Biochemist: What surface does this minibinder cover? The target is a DUF4240 domain-containing protein from Streptomyces.

Target sequence: MPDYGVVRELIEEGLDDWVPVDRLLGLAEDVAQDRAAGFRDVATDLLRWLLTSGLMAVGDLGGSGFEAWPETGDELLAKAVRVLDGFDWNPQGGAYWLANTPKGDAAASGGEEPRSMSHRSRGGGEQPVRGGK

Starting binder: SQLRQIIQLIQAIIEFIEAREDPKIARFKVRPYTKVIKRRARENGIKDERVKELIEYYLDQVIEKIEAADTSLPADEVLVYLYEILEELEKLQ

Predicted complex (target, then binder):
């Protein structure tokens, strides 16, 4: 498994509030620079890991707060990437948001290392418990 | 690069304000950004104590004004605070 040390930063920030995808992109840029890797590949791998591990959900912010996208699995990741393509990977707040699932909250709070999950979970589409507003 | 990321987050807030979104939705978007900026300035990004205090103060003012808004955002007032933060951060680069 690739080392996604920044996954911990993202889910810890998710304890406080929703996390804009711009934040993931900024961290991906740092990782890509440090490892001489492709920025978009690093960002996509982070998204894939967060989503397939069930740690965070993707959605928009609307009148009721976080509104999770209905897509799941590969379709969700494909949409998340397609949206970034539309912004030339520089959305400046205009794209989408990440929210911790209950699993993401537990992982961030317990200090437990995230694990890849192959088993079905209902956590991927749920509204997270938010720290503050 | 931490300083650059803080600057980028402030620029994103500016975009939200300039978009003139409904105040309720703007609050939902701006609040998470201010929390990340404050945390990064405190822990990793800003060594100058005066600048850290300025960031905290002006971001608190931004949130206060957005939360008090009723039918429209007080964009002119909020943007002044945000550009003052950017001006100070640019001096650090």
């Amino acid at each position: 498994m690739p080392d996604y040390g920044v996954v911990r930063e993202l889910i810890e920030e998710g304890l406080d509030d929703w996390v804009p995808v711009d934040r993931l992109l900024g961290l991906a840029e740092d990782v890509a620079q440090d490892r001489a890797a492709g920025f978009r590949d690093v960002a996509t791998d982070l998204l894939r890991w967060l989503l397939t591990s069930g740690l965070m959900a993707v959605g928009d912010l609307g009148g009721s707060g976080f509104e999770a996208w209905p897509e799941t699995g590969d379709e969700l990741l494909a949409k998340a990437v397609r949206v970034l393509d539309g912004f030339d990977w520089n959305p400046q707040g205009g794209a989408y948001w990440l929210a911790n699932t209950p699993k993401g909250d537990a992982a961030a709070s317990g200090g437990e290392e995230p694990r890849s999950m192959s088993h079905r979970s209902r956590g991927g589409g749920e509204q997270p418990v938010r720290g503050g507003k | 690069s931490q300083l650059r990321q803080i600057i980028q987050l402030i620029q994103a807030i500016i975009e939200f304000i300039e978009a003139r979104e409904d105040p309720k939705i703007a609050r939902f978007k701006v609040r998470p950004y201010t929390k990340v900026i404050k945390r990064r300035a405190r822990e990793n990004g800003i060594k100058d104590e005066r600048v850290k205090e300025l960031i905290e103060y002006y971001l608190d003012q931004v949130i206060e004004k957005i939360e008090a808004a009723d039918t429209s955002l007080p964009a002119d007032e909020v943007l002044v605070y945000l550009y003052e933060i950017l001006e100070e951060l640019e001096k650090l680069q």

Structural biologist: It covers a largely acidic stretch and a neighbouring hydrophobic patch formed by target Trp18, Pro20, Leu61 and Trp97, beside glycine-rich loops. The binder's second helix makes most contacts, helped by the first. All structures and binding effects here are computed, not measured. Each step is compared with the incumbent, the best design so far.

Biochemist: What about tryptophan in place of binder Gln5, with lysine in place of Val36?

Structural biologist: Gln5, in the first helix, hydrogen-bonds to target Arg23, Asp30 and the Gly26 backbone. Val36, in the second, rests against target Glu13 and Arg23. The pair is predicted to impair binding severely, leaving no reliable binding pose. Lost hydrogen bonds or repulsion from target Arg23 could be responsible.

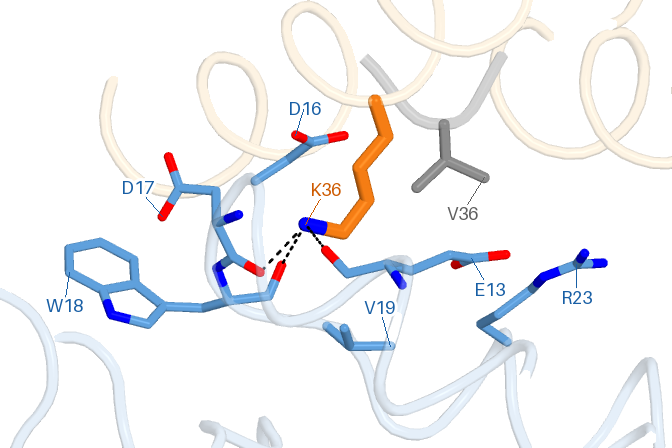
Lysine in place of Val36 near target Glu13 and Arg23, with the old side chain gray, the new orange and target residues blue. Here and below, any dashes link polar atoms that lie close in one sampled model; the text follows the consensus of the predictions, so the two can differ.

Biochemist: Tyrosine in place of Lys29 and histidine in place of Arg39, both in the second helix?

Structural biologist: Lys29 lies against target Leu61 and Trp97, while Arg39 grazes target Glu13. Predicted binding is greatly impaired. The binder cannot be placed confidently, and this step cannot separate the changes.

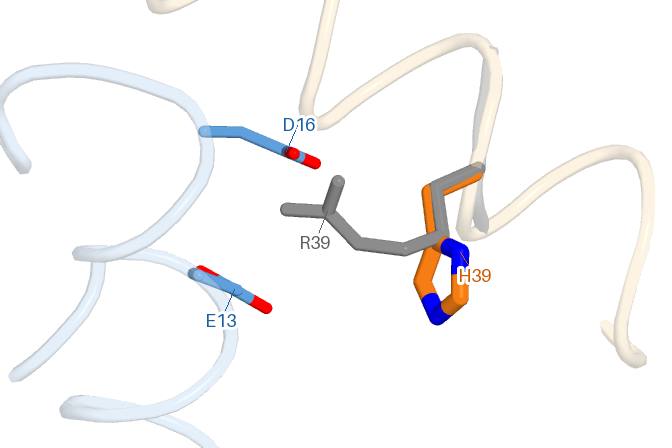
Histidine in place of Arg39, overlaid on the incumbent's pose near target Glu13 and Asp16.

Biochemist: Phenylalanine in place of Lys35?

Structural biologist: This second-helix lysine forms a salt bridge with target Asp17 and a hydrogen bond to the backbone of target Asp16. The change is predicted to impair binding sharply, with no dependable pose. Phenylalanine can make neither interaction, which probably explains it.

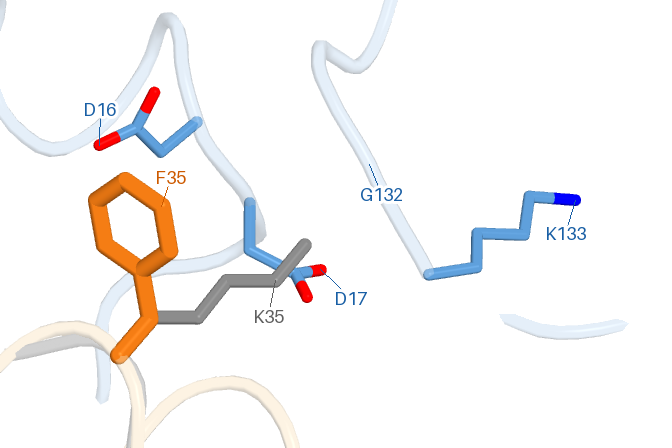
Phenylalanine in place of Lys35, overlaid on the incumbent's pose near target Asp16 and Asp17.

Biochemist: Leucine in place of Lys29?

Structural biologist: The lysine's partners, target Leu61 and Trp97, are hydrophobic. Even so, leucine is predicted to impair binding greatly, and the docking becomes uncertain. Lysine's long, flexible chain may fit where a branched one cannot.

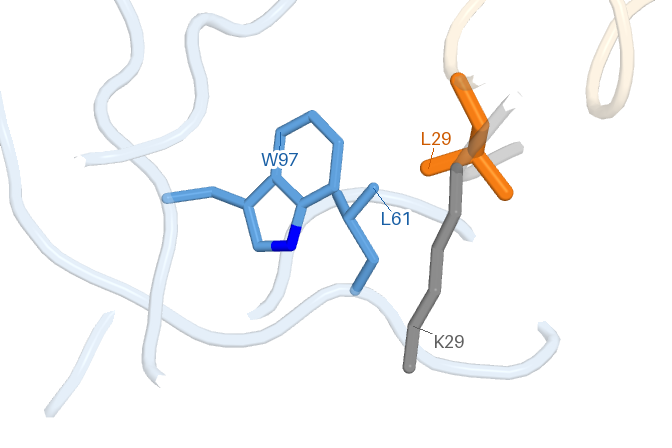
Leucine in place of Lys29 beside target Leu61 and Trp97.

Biochemist: Leucine in place of Ile10, with glutamate in place of Gln61?

Structural biologist: They sit in the first and third helices, without lasting target contact. The prediction is a large impairment of binding. The replacements make no steady contact either, but binder Pro32 loses its packing against target Trp18. The helices might shift, though the contacts don't establish a cause.

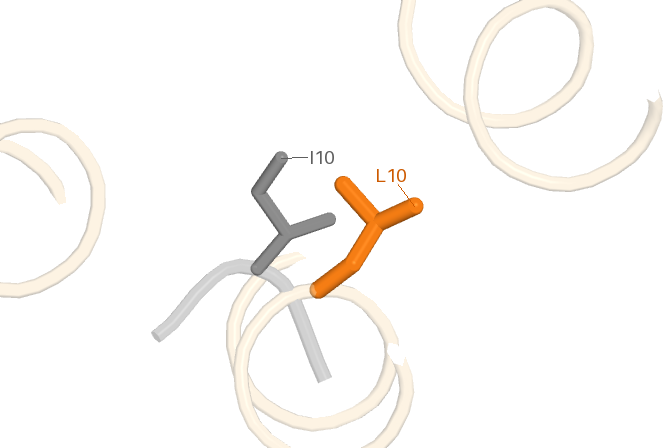
Leucine in place of Ile10, with no target residue close enough to draw.

Biochemist: Glutamine in place of Ile25?

Structural biologist: Ile25, early in the second helix, leans on target Gly62. Glutamine is predicted to impair binding heavily, and no trustworthy pose emerges. A polar amide may cover that loop poorly.

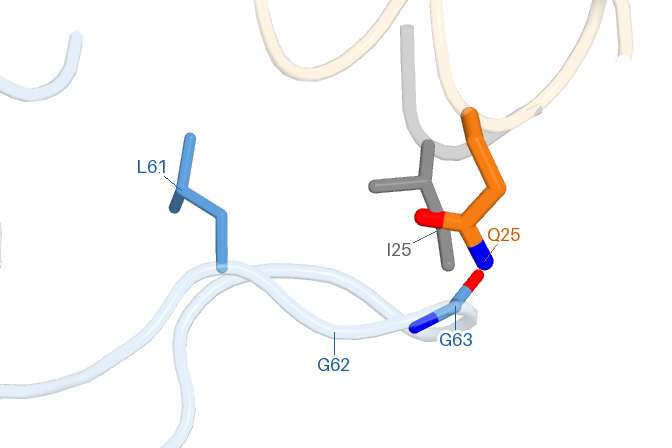
Glutamine in place of Ile25 near target Leu61, Gly62 and Gly63.

Biochemist: Glutamate in place of Lys35, and tyrosine in place of Arg40?

Structural biologist: Lys35 holds target Asp16 and Asp17. Arg40, further along, forms salt bridges with target Glu9 and Glu13 but presses against the target's positive Arg23. Together the changes are predicted to impair binding severely. Without a reliable pose, repulsion between the new glutamate and the target aspartates is only a suspicion.

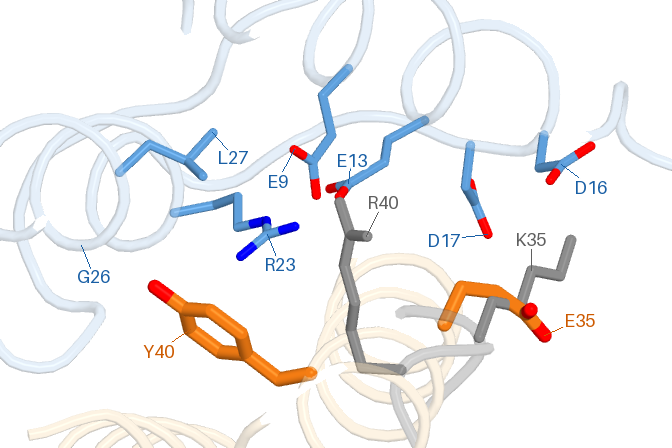
Tyrosine in place of Arg40 and glutamate in place of Lys35, near target Glu13, Asp17 and Arg23.

Biochemist: Arginine in place of Pro32, with glutamine in place of Lys35?

Structural biologist: Pro32 nestles against target Asp17, Trp18 and Trp97, beside the salt bridge from Lys35. Modelled binding is greatly impaired, and placement is uncertain. Crowding by arginine and loss of the lysine's charge could both contribute.

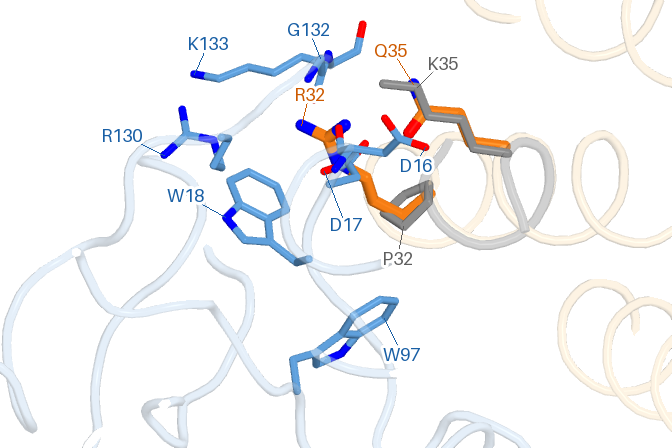
Arginine in place of Pro32 and glutamine in place of Lys35, overlaid on the incumbent's pose near target Asp17, Trp18 and Trp97.

Biochemist: Phenylalanine in place of Lys29?

Structural biologist: That is the lysine against target Leu61 and Trp97. This too is predicted to impair binding sharply, with no convincing pose. Hydrophobicity alone apparently isn't enough; lysine's charge might interact favorably with the tryptophan ring.

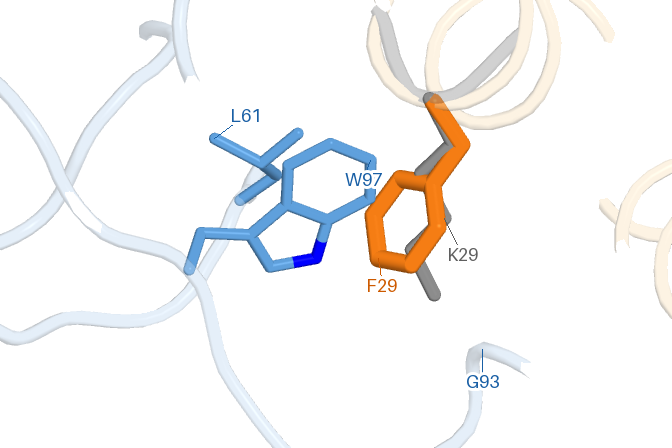
Phenylalanine in place of Lys29, overlaid on the incumbent's pose near target Leu61 and Trp97.

Biochemist: Glutamate in place of Lys29, plus asparagine in place of Arg31?

Structural biologist: Lys29 meets the hydrophobic patch, and nearby Arg31 forms a salt bridge with target Asp17. The combination is predicted to impair binding greatly, leaving the pose unresolved. Giving up two positive charges and adding a negative one probably suits this acidic surface badly.

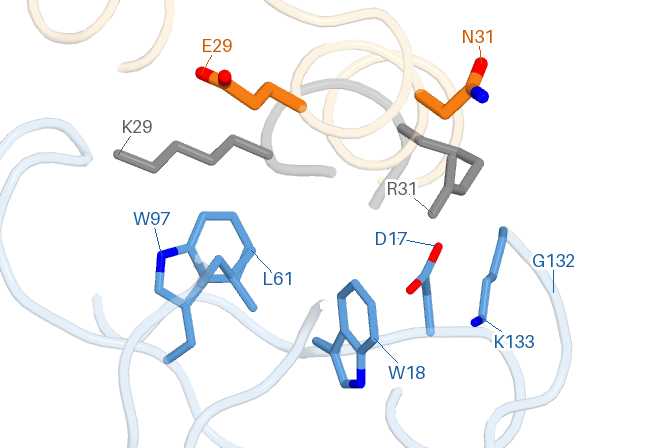
Glutamate in place of Lys29 and asparagine in place of Arg31, overlaid on the incumbent's pose near target Asp17, Leu61 and Trp97.

Biochemist: Isoleucine in place of Val36?

Structural biologist: The valine touches target Glu13 and Arg23. Isoleucine is predicted to improve binding, and this design becomes the incumbent. Ile36 meets target Glu13 and Pro20, so its extra carbon plausibly reaches the hydrophobic patch.

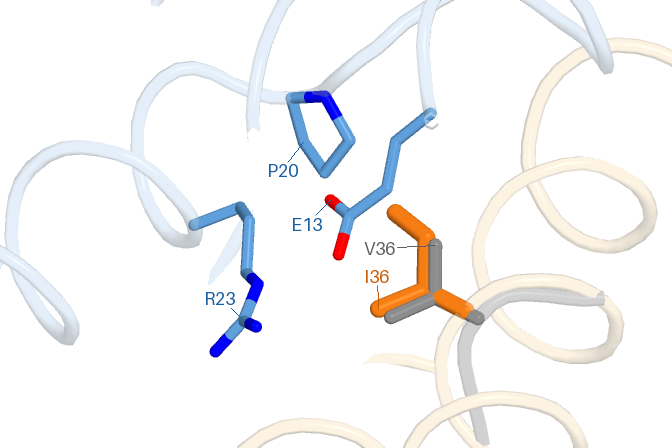
Isoleucine in place of Val36 among target Glu13, Pro20 and Arg23.

Biochemist: Leucine in place of Arg40, with aspartate in place of Glu67?

Structural biologist: Arg40 pairs with target Glu9 and Glu13 while abutting target Arg23; Glu67, in the third helix, has no stable target contact. Predicted binding improves, so both changes join Ile36 in the incumbent. Leu40 brushes target Arg23, Asp67 stays off the interface, and binder Lys24 gains a hydrogen bond to the backbone of target Gly63. Relieving repulsion between the arginines may outweigh the lost salt bridges, though neither change is tested alone.

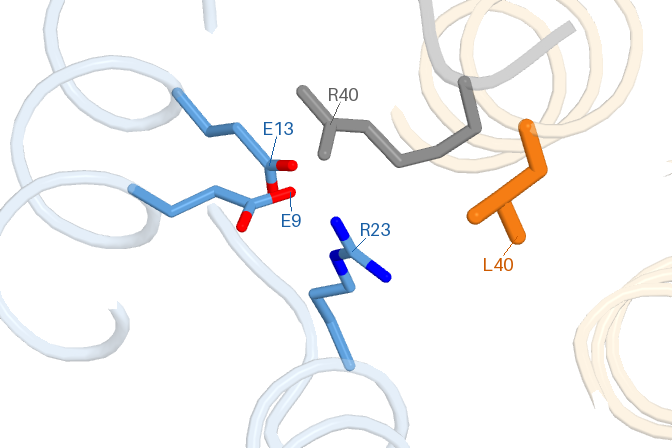
Leucine in place of Arg40 near target Glu9, Glu13 and Arg23.

Biochemist: Arginine in place of Glu15, and lysine in place of Glu43?

Structural biologist: Glu15, in the first helix, just reaches target Gln92. Glu43, in the second, sits near the similarly charged target Glu9. The pair is predicted to improve binding, and both are kept. Arg15 settles against target Gln92, while Lys43 only skims target Glu9. Closer packing, reduced repulsion or both may account for it.

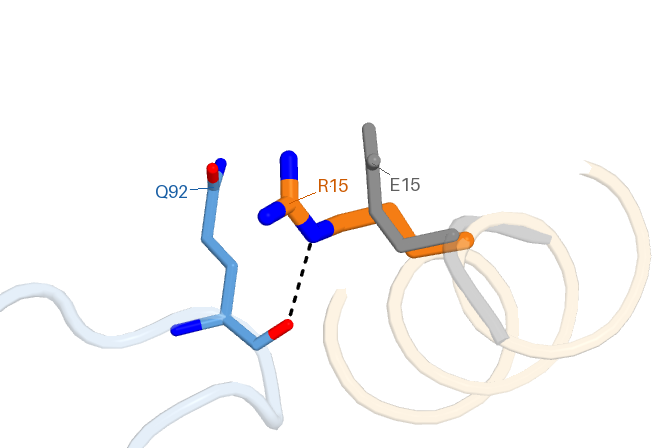
Arginine in place of Glu15 beside target Gln92.

Biochemist: Leucine in place of Arg15, with tyrosine in place of Lys35?

Structural biologist: Arg15 contacts target Gln92, and Lys35 now forms salt bridges with both target Asp16 and Asp17. These changes are predicted to impair binding severely, so the incumbent stands. No reliable pose remains, and losing those bridges is a likely contributor.

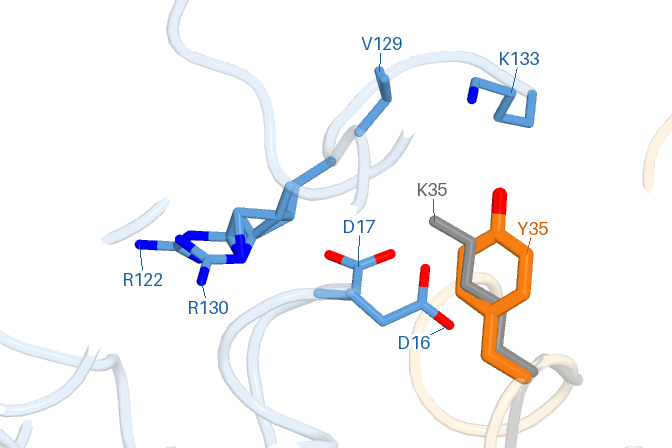
Tyrosine in place of Lys35, overlaid on the incumbent's pose near target Asp16 and Asp17.

Biochemist: Isoleucine in place of Pro32, and leucine in place of Tyr33?

Structural biologist: Pro32 touches target Asp17, Trp18 and Trp97. Tyr33 covers target Pro20 and Trp97 and hydrogen-bonds to target Asp22. The pair is predicted to impair binding and is dropped. Both replacements keep that packing, Ile32 adds target Gly131, and binder Ala12 meets target Gln92. However, the hydrogen bonds to target Asp22 and Gly63 disappear, and binder Arg31 loses target Asp17 and Gly131. Extra packing seemingly cannot repay the polar losses.

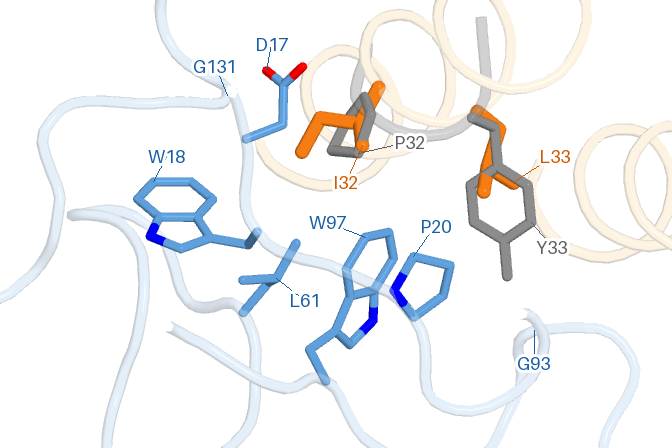
Isoleucine in place of Pro32 and leucine in place of Tyr33, near target Trp18, Pro20 and Trp97.

Biochemist: Methionine in place of Lys24?

Structural biologist: Lys24, early in the second helix, hydrogen-bonds to the backbone of target Gly63. Predicted binding is essentially unchanged, and the incumbent stays. Met24 scarcely reaches that glycine, and binder Arg31 loses contact with target Gly131, suggesting neither interaction is essential.

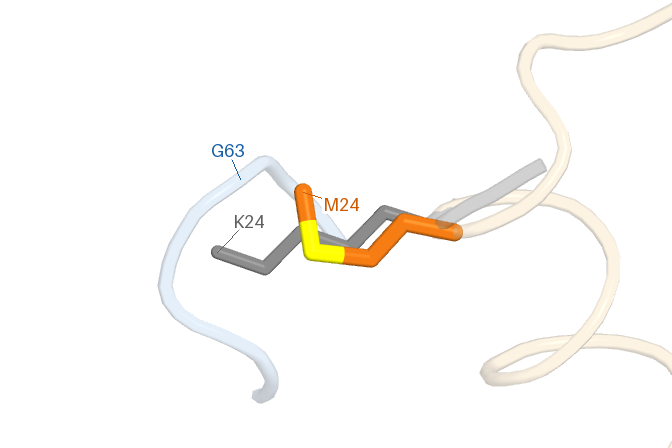
Methionine in place of Lys24 beside target Gly63.

Biochemist: Which design comes out best?

Structural biologist: The one carrying Arg15, Ile36, Leu40, Lys43 and Asp67. Together these are predicted to improve binding greatly over the start, with a confidently modelled interface.

Final binder: SQLRQIIQLIQAIIRFIEAREDPKIARFKVRPYTKIIKRLARKNGIKDERVKELIEYYLDQVIEKIDAADTSLPADEVLVYLYEILEELEKLQ

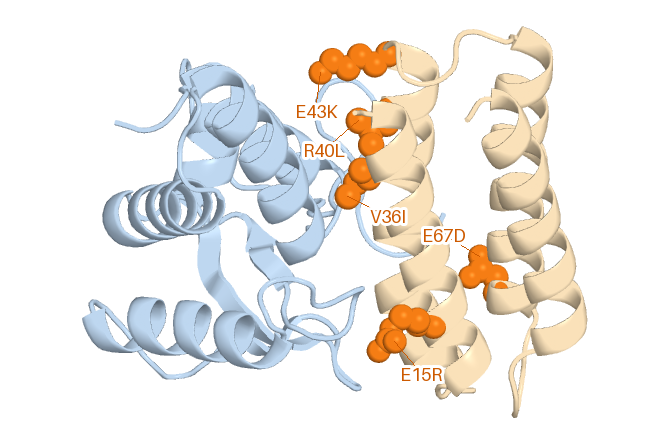
The final complex, with the target pale blue, the binder pale orange and side chains differing from the start as orange spheres.

Biochemist: So what does this target want from a binder?

Structural biologist: The predictions favor a second helix combining close packing with well-placed positive charge. Binder Ile25, Phe28, Lys29, Pro32 and Tyr33 cover the hydrophobic patch and adjoining loop, while Arg31 and Lys35 engage the target's aspartates. From the first helix, Gln5 adds hydrogen bonds and Arg15 packing. Near target Pro20 and Arg23, the favored design has aliphatic side chains at binder positions 36 and 40, and it avoids an acid at 43. Position 24 tolerates methionine. The predictions disfavor leucine or phenylalanine at 29 and glutamine at 25. Every step replacing Lys29 or Lys35 greatly impairs predicted binding, so both lysines look worth keeping.